# Fitting a nanobody to amicyanin

The site considered here on Roseovarius amicyanin poses a mixed chemical problem. It is built largely from loops, where acidic side chains and exposed backbone lie beside aliphatic and aromatic groups. A binder has to cover the nonpolar surface while compensating the polar groups for any water it displaces.

The binder is a 122-residue nanobody, numbered sequentially like the target and not by an antibody scheme. All structures and binding effects described here are computed, not measured.

Target sequence: MILKRRQFLACSGAALAVPARAHDKSFTVVIRSFSFEVPESELHPTDKVTFVNHDIAAHTASAIDGSWDTGILEKGESITLTIAQGWIGDFYCVFHPNMTGTLLIGSL

Starting nanobody: QVQLQESGGGLVQAGGSLRLSCAAAGRSLSRYPMGWFRQAPGKEREFVGTMNALGVRTYYADSVKGRFIISRDNAKNTVYLQMNSLKPEDTAVYYCAAITGSIKTEEGAQYWGQGTQVTVSS

In silico complex, binder last:
Amino acid sequence: MILKRRQFLACSGAALAVPARAHDKSFTVVIRSFSFEVPESELHPTDKVTFVNHDIAAHTASAIDGSWDTGILEKGESITLTIAQGWIGDFYCVFHPNMTGTLLIGSL
Amino acid sequence: QVQLQESGGGLVQAGGSLRLSCAAAGRSLSRYPMGWFRQAPGKEREFVGTMNALGVRTYYADSVKGRFIISRDNAKNTVYLQMNSLKPEDTAVYYCAAITGSIKTEEGAQYWGQGTQVTVSS
Repeated sequence: MILKRRQFLACSGAALAVPARAHDKSFTVVIRSFSFEVPESELHPTDKVTFVNHDIAAHTASAIDGSWDTGILEKGESITLTIAQGWIGDFYCVFHPNMTGTLLIGSL
Repeated sequence: QVQLQESGGGLVQAGGSLRLSCAAAGRSLSRYPMGWFRQAPGKEREFVGTMNALGVRTYYADSVKGRFIISRDNAKNTVYLQMNSLKPEDTAVYYCAAITGSIKTEEGAQYWGQGTQVTVSS
């Protein structure tokens, strides 16, 4: 999206909504004590989210509709995913189905 | 890194069955969701199905649902695609992939196999 109005470097467009957020931000979900410590910020496609497992038990973060999955994270492991179009925010650990979390995922 | 190799492709008559295998060398597949994709001549590679790392949840494209079954054997570091009731439309090169992130699109595939040809004659 080219930003316009009052902006330098080819941003213009009087009638178009300017995307209000920066892209490519990085966020962390900490997995600890059989819970997900999820950022409160809104995340968007192209942002990165890192899941870090601080528990001894293995965990996953798996979208409830199957749109995304970290795979299995053993003790101390982490993985960085890039958020894509079509991701839903609700997820759980497949080993511990009551262990749930929600990413607040916005549109592009 | 993970090197994936598909096998079991070939020529089969419509209505027949084939089982594809995807074996890995190097790292274990056990932590990855594993997926199958296919590419017919002149078409984009399309999603066929995935199985989560635990092997308890599967997702299939509508065109193959009820006919194709994904399974995995982590002890053999192998993923399978059982293809039943094959149709000429199933003719394609079939690829396995180890996935992190987006499960139902190519963007989530971290490692790809080289592909195996399946040809379904009428």

Each variant is made from the best design so far and compared with it. Substitutions are always in the nanobody.

## Ser102Trp

Q: How does Ser102Trp change binding to the target?

A: It sharply erodes predicted binding. Ser102 in CDR3 hydrogen-bonds to target Trp87, whereas the tryptophan variant cannot be placed reliably on the target. The large indole probably does not fit where the small hydroxyl sits. The starting design is kept.

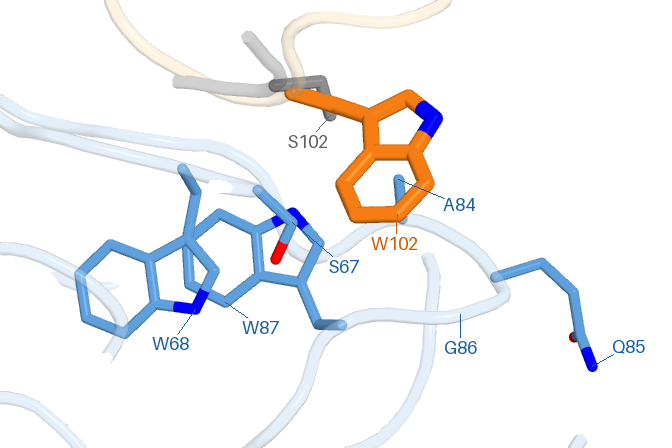
Ser102Trp is shown with target Ser67, Trp68, Ala84 and Trp87, with the old side chain gray, the new one orange and target residues blue. Here and below, any dashes link polar atoms that lie close in one sampled model; the text follows the consensus of the predictions, so the two can differ.

## Arg57Asp

Q: Would ordering Arg57Asp give me a better binder than I have now?

A: Yes, it is predicted to be much better. Arg57 in CDR2 hydrogen-bonds to target Tyr92 and the backbone of target Ile64, while aspartate keeps only the Tyr92 bond. Elsewhere, binder Val56 gains contact with target Val94, and binder Ile103 loses its backbone bond to target Ser67. The shorter side chain may let CDR2 settle differently, but the contacts do not readily explain so large a gain. Asp57 is carried forward.

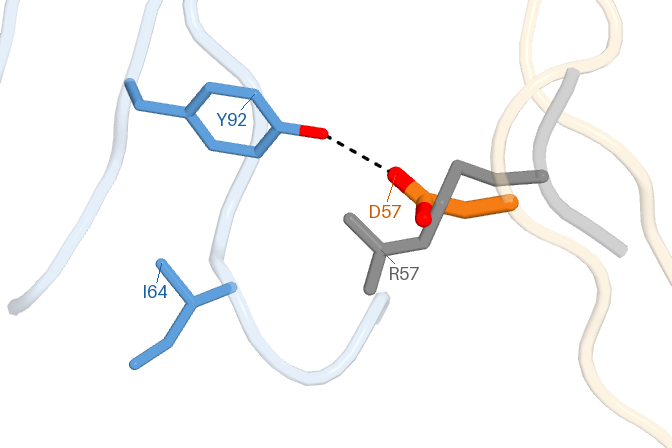
Arg57Asp is shown with target Ile64 and Tyr92.

## Leu54Phe

Q: Can I order Leu54Phe without worrying about losing binding?

A: No, binding is expected to drop steeply. Leu54 in CDR2 nestles against a hydrophobic patch formed by target Ile72, Val94 and Phe95. Phenylalanine contacts only Phe95, although binder Ile103 regains contacts with target Ser67 and Trp68. A branched side chain seems to fit this patch better than a flat ring. Leucine stays.

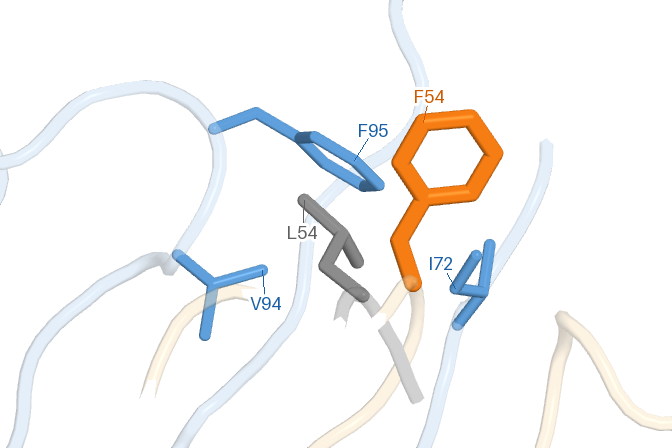
Leu54Phe is shown with target Ile72, Val94 and Phe95.

## Lys104Asp

Q: Is the Lys104Asp variant expected to keep, gain or lose binding?

A: It is expected to lose a great deal. Lys104 in CDR3 hydrogen-bonds to the backbone of target Asp65 and rests against target Gly66. Aspartate makes no lasting contact, and binder Leu54, Val56 and Ile103 also lose packing. Its short side chain cannot donate a hydrogen bond when ionized, and Asp65 may repel it. Lysine stays.

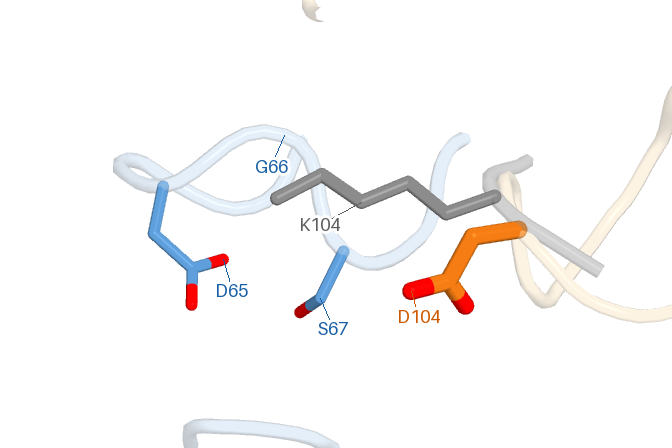
Lys104Asp is shown with target Asp65, Gly66 and Ser67.

## Thr100Ile/Ile103Pro

Q: Would Thr100Ile/Ile103Pro disrupt binding to the target?

A: Yes, modelled binding is badly disrupted. In CDR3, Thr100 lies against target Thr70 and Ile79, whereas isoleucine only grazes target Ile79 and Leu81. Proline at 103 trades contacts with target Gly66 and Asp69 for target Trp68. Its ring may distort the loop, but the effects of the two substitutions cannot be separated. Neither is kept.

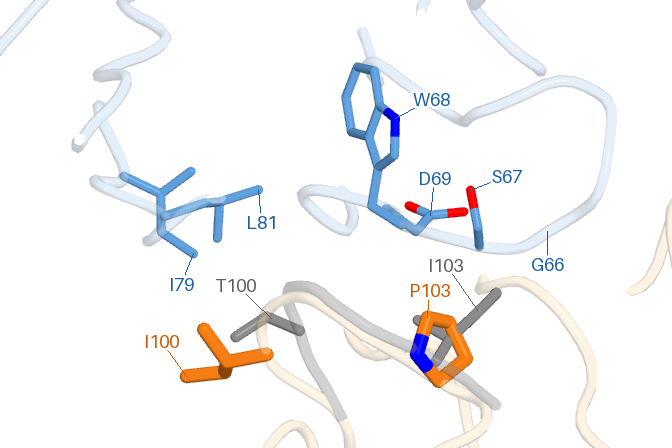
Thr100Ile/Ile103Pro is shown with target Gly66, Trp68, Asp69, Ile79 and Leu81, with the old binder overlaid on the new pose.

## Ile103Asp

Q: Briefly, what does Ile103Asp do to binding?

A: It greatly weakens predicted binding. Ile103 in CDR3 covers target Gly66 and Asp69, and with aspartate no dependable bound arrangement emerges. A plausible cause is the exchange of nonpolar packing for a negative charge next to Asp69. Isoleucine stays.

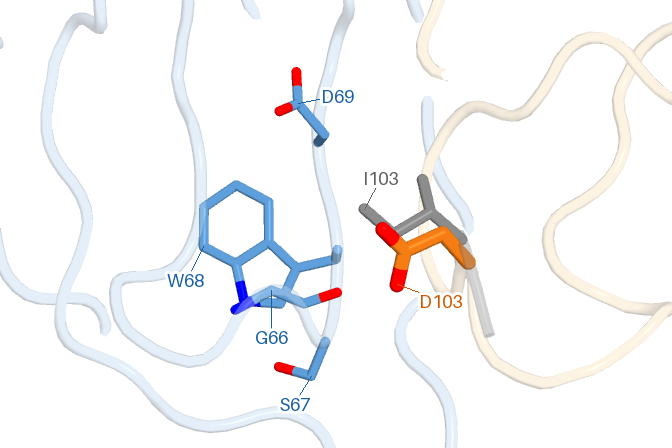
Ile103Asp is shown with target Gly66, Ser67, Trp68 and Asp69.

## Ser102Pro

Q: Would I get a better binder by ordering Ser102Pro?

A: No, the prediction is a far worse binder. Proline lacks the hydroxyl of Ser102, the CDR3 residue that hydrogen-bonds to target Trp87, and the variant's position on the target is uncertain. Taken with the tryptophan result, this suggests a need for a small, polar residue that leaves the backbone unstrained. Serine stays.

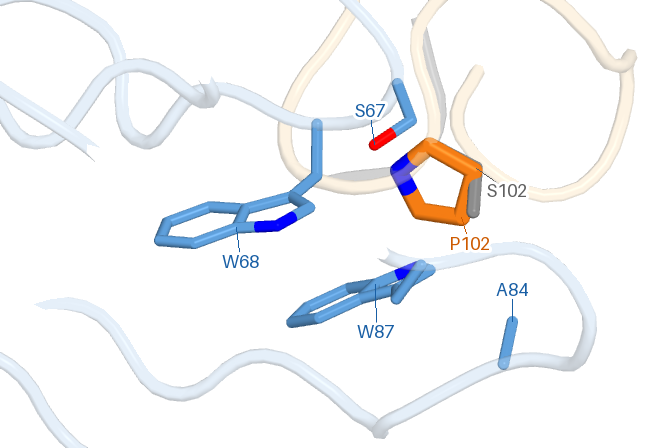
Ser102Pro is shown with target Ser67, Trp68, Ala84 and Trp87.

## Pro33Leu/Gly101Ala

Q: Can I order Pro33Leu/Gly101Ala without risking binding?

A: No, predicted binding falls sharply. Pro33 in CDR1 sits against target Asp69 and Gly71, while Gly101 in CDR3 pairs its backbone with that of Asp69. The variant yields no trustworthy complex. Added bulk may crowd this target loop, though either substitution or both could be responsible. Neither is kept.

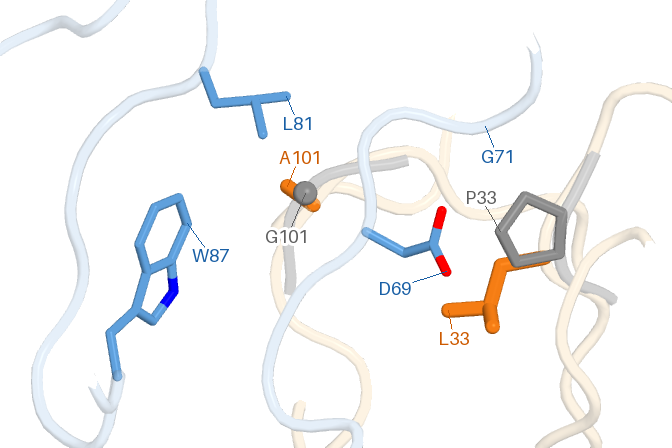
Pro33Leu/Gly101Ala is shown with target Asp69, Gly71, Leu81 and Trp87.

## Thr100Val

Q: Could you tell me whether Thr100Val should keep, gain or lose binding?

A: It is predicted to gain binding. Valine occupies the same CDR3 position against target Thr70 and Ile79, with a methyl replacing threonine's hydroxyl. Since the partners are unchanged, the benefit may come from no longer placing a polar group beside nonpolar Ile79. Val100 joins Asp57 in the best design so far.

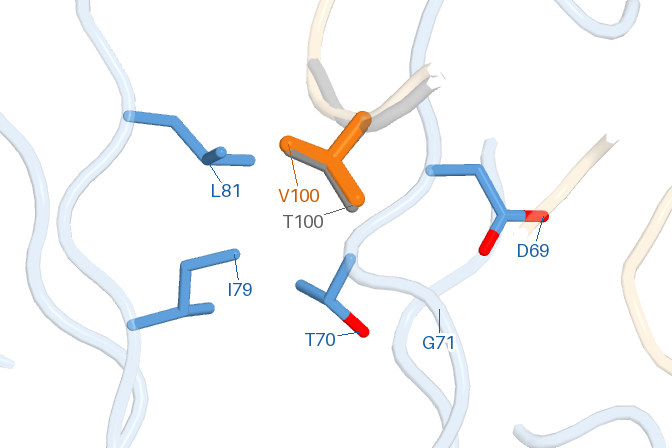
Thr100Val is shown with target Asp69, Thr70, Ile79 and Leu81.

## Val56Thr

Q: Would Val56Thr disrupt binding?

A: No, computed binding looks about the same. Val56 in CDR2 leans on target Val94, which threonine only brushes, and binder Tyr59 loses its hydrogen bond to the backbone of target Gly66. These contacts seem to contribute little. With no clear gain, valine stays.

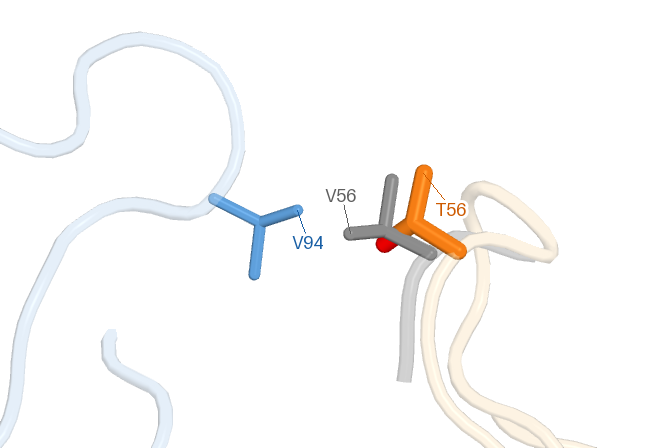
Val56Thr is shown with target Val94.

## Arg31Lys/Ile99Leu

Q: In short, how does Arg31Lys/Ile99Leu change binding?

A: It boosts predicted binding. In CDR1, lysine preserves arginine's salt bridge to target Glu77 and its backbone hydrogen bond to target Ile72, and adds packing against Ile72. Position 99 in CDR3 makes no persistent target contact as either residue, but could influence loop shape. The gain cannot be assigned to either substitution alone, and both are carried forward.

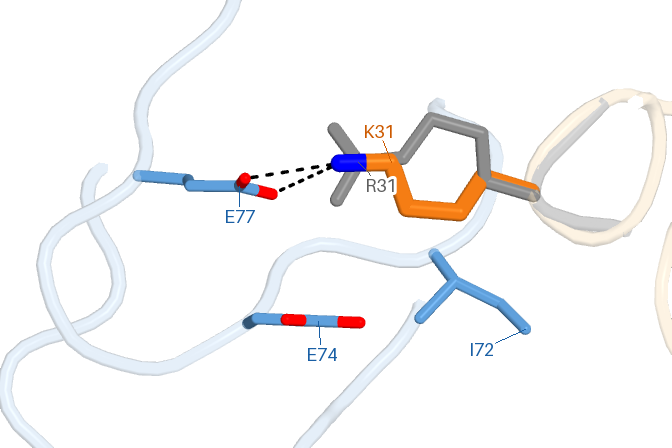
Arg31Lys is shown with target Ile72, Glu74 and Glu77.

## Ser30His

Q: Would ordering Ser30His improve on the binder I have now?

A: No, it is modelled as roughly equivalent. Ser30 in CDR1 skims target Ile72, and histidine lightly touches both Ile72 and target Glu74. Binder Tyr59 gains a hydrogen bond to the backbone of target Ile64, without evident benefit. Position 30 appears peripheral, and serine stays.

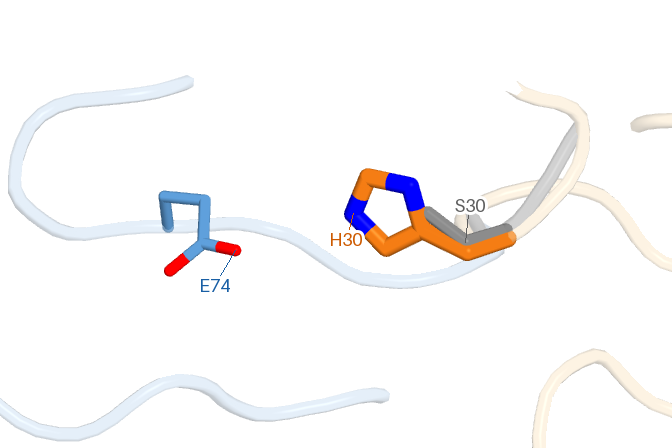
Ser30His is shown with target Glu74.

## Gly101Glu

Q: Can I order Gly101Glu and count on keeping binding?

A: No, a large drop is predicted. Glutamate retains this CDR3 position's backbone bond to target Asp69, adds packing against target Leu81 and Trp87, and hydrogen-bonds to the backbone of target Thr82. However, binder Leu54 loses target Ile72, and binder Val56 loses target Val94. Making room for the side chain may shift CDR2 away from its hydrophobic patch, outweighing the new local contacts. Glycine stays.

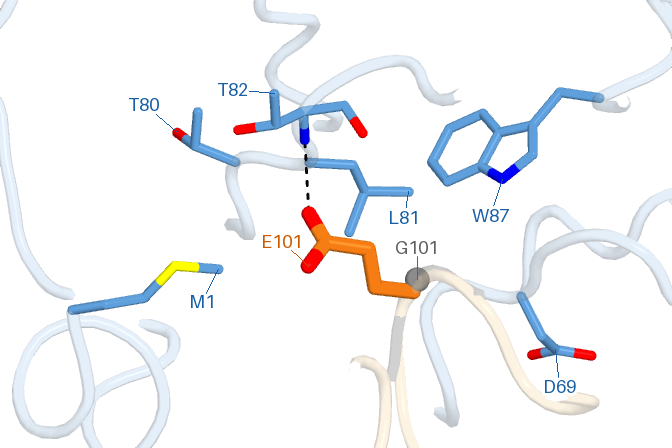
Gly101Glu is shown with target Asp69, Leu81, Thr82 and Trp87.

## Val100Ala

Q: Should I expect Val100Ala to keep, gain or lose binding?

A: It is expected to keep about the same binding. Valine's packing against target Thr70 and Ile79 gives way to glancing contacts with target Asp69, Ile79 and Leu81. This fits the idea that shedding threonine's hydroxyl matters more at this CDR3 position than filling space. Valine stays.

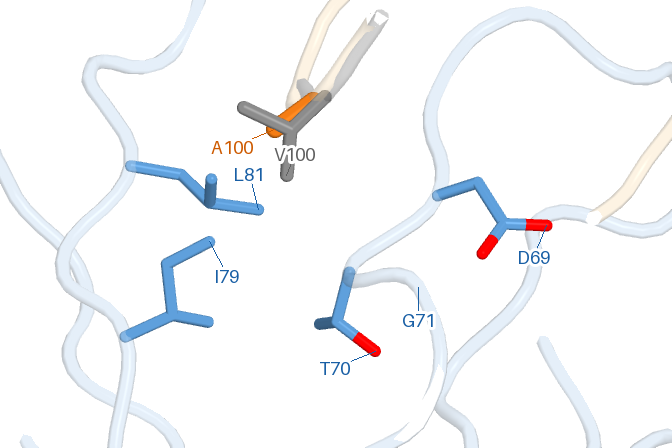
Val100Ala is shown with target Asp69, Thr70, Ile79 and Leu81.

## Leu54Tyr/Tyr59Arg

Q: Would Leu54Tyr/Tyr59Arg disturb binding to the target?

A: Yes, predicted binding suffers severely. In CDR2, tyrosine at 54 keeps target Val94 and Phe95 but loses Ile72. Arginine at 59 hydrogen-bonds to the backbone of target Ile64 and Asp65 and still lies against Asp65, but gives up Gly66. Binder Val56 also loses target Val94, and binder Asp57 loses target Tyr92. The result echoes Leu54Phe, although Arg59 may share the blame. Neither substitution is kept.

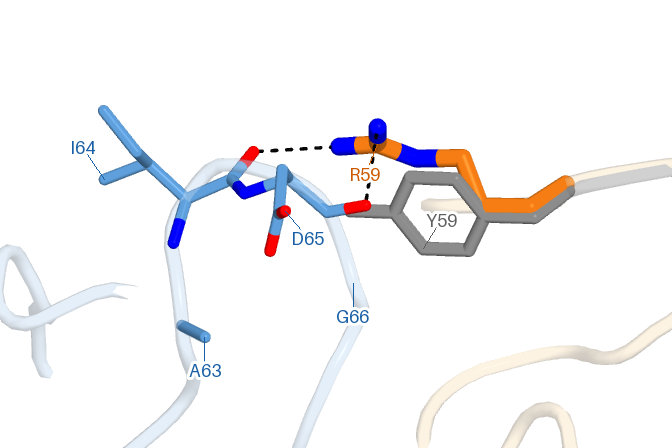
Tyr59Arg is shown with target Ala63, Ile64, Asp65 and Gly66.

## Lys104His

Q: Put briefly, how does Lys104His affect binding?

A: It erodes predicted binding. Histidine still rests against target Gly66, but the hydrogen bond from this CDR3 position moves from the backbone of target Asp65 to that of Gly66. Mostly neutral histidine costs less than aspartate, which suggests that lysine's positive charge and reach both suit this acidic loop. Lysine stays.

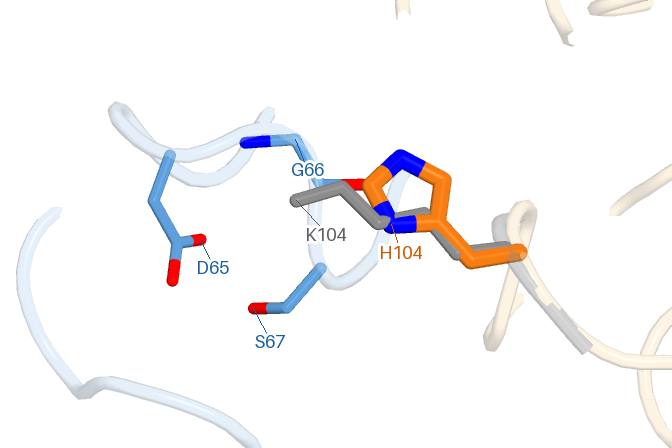
Lys104His is shown with target Asp65, Gly66 and Ser67.

## Arg31Lys/Arg57Asp/Ile99Leu/Thr100Val

The best design overall carries these four substitutions. It is predicted to bind far better than the starting nanobody, and its interface is modelled with confidence.

Final nanobody: QVQLQESGGGLVQAGGSLRLSCAAAGRSLSKYPMGWFRQAPGKEREFVGTMNALGVDTYYADSVKGRFIISRDNAKNTVYLQMNSLKPEDTAVYYCAALVGSIKTEEGAQYWGQGTQVTVSS

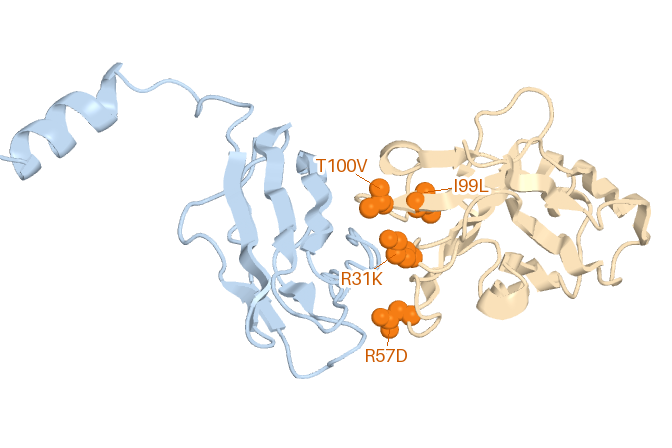
The whole final complex is shown with the target pale blue, the binder pale orange and the side chains that differ from the start as orange spheres.

## What this target wants from a binder

The predictions favor a CDR3 that fits closely along target Asp65 to Asp69. That means glycine at binder position 101 for backbone pairing, serine at 102 for target Trp87, nonpolar isoleucine at 103 and long, positive lysine at 104. Position 100 suits a small nonpolar residue, either valine or alanine.

In CDR2, they favor leucine at 54 across target Ile72, Val94 and Phe95, and aspartate over arginine at 57, beside target Tyr92. In CDR1, lysine at 31 pairs with target Glu77 and is favored in combination with binder Leu99. Binder Pro33, Ala53 and Tyr59 add contacts whose separate value is untested, while positions 30 and 56 tolerate the substitutions tried.

The predictions argue against aromatic rings at binder position 54, added bulk at 101, tryptophan or proline at 102, histidine at 104, and acidic side chains at 101, 103 or 104.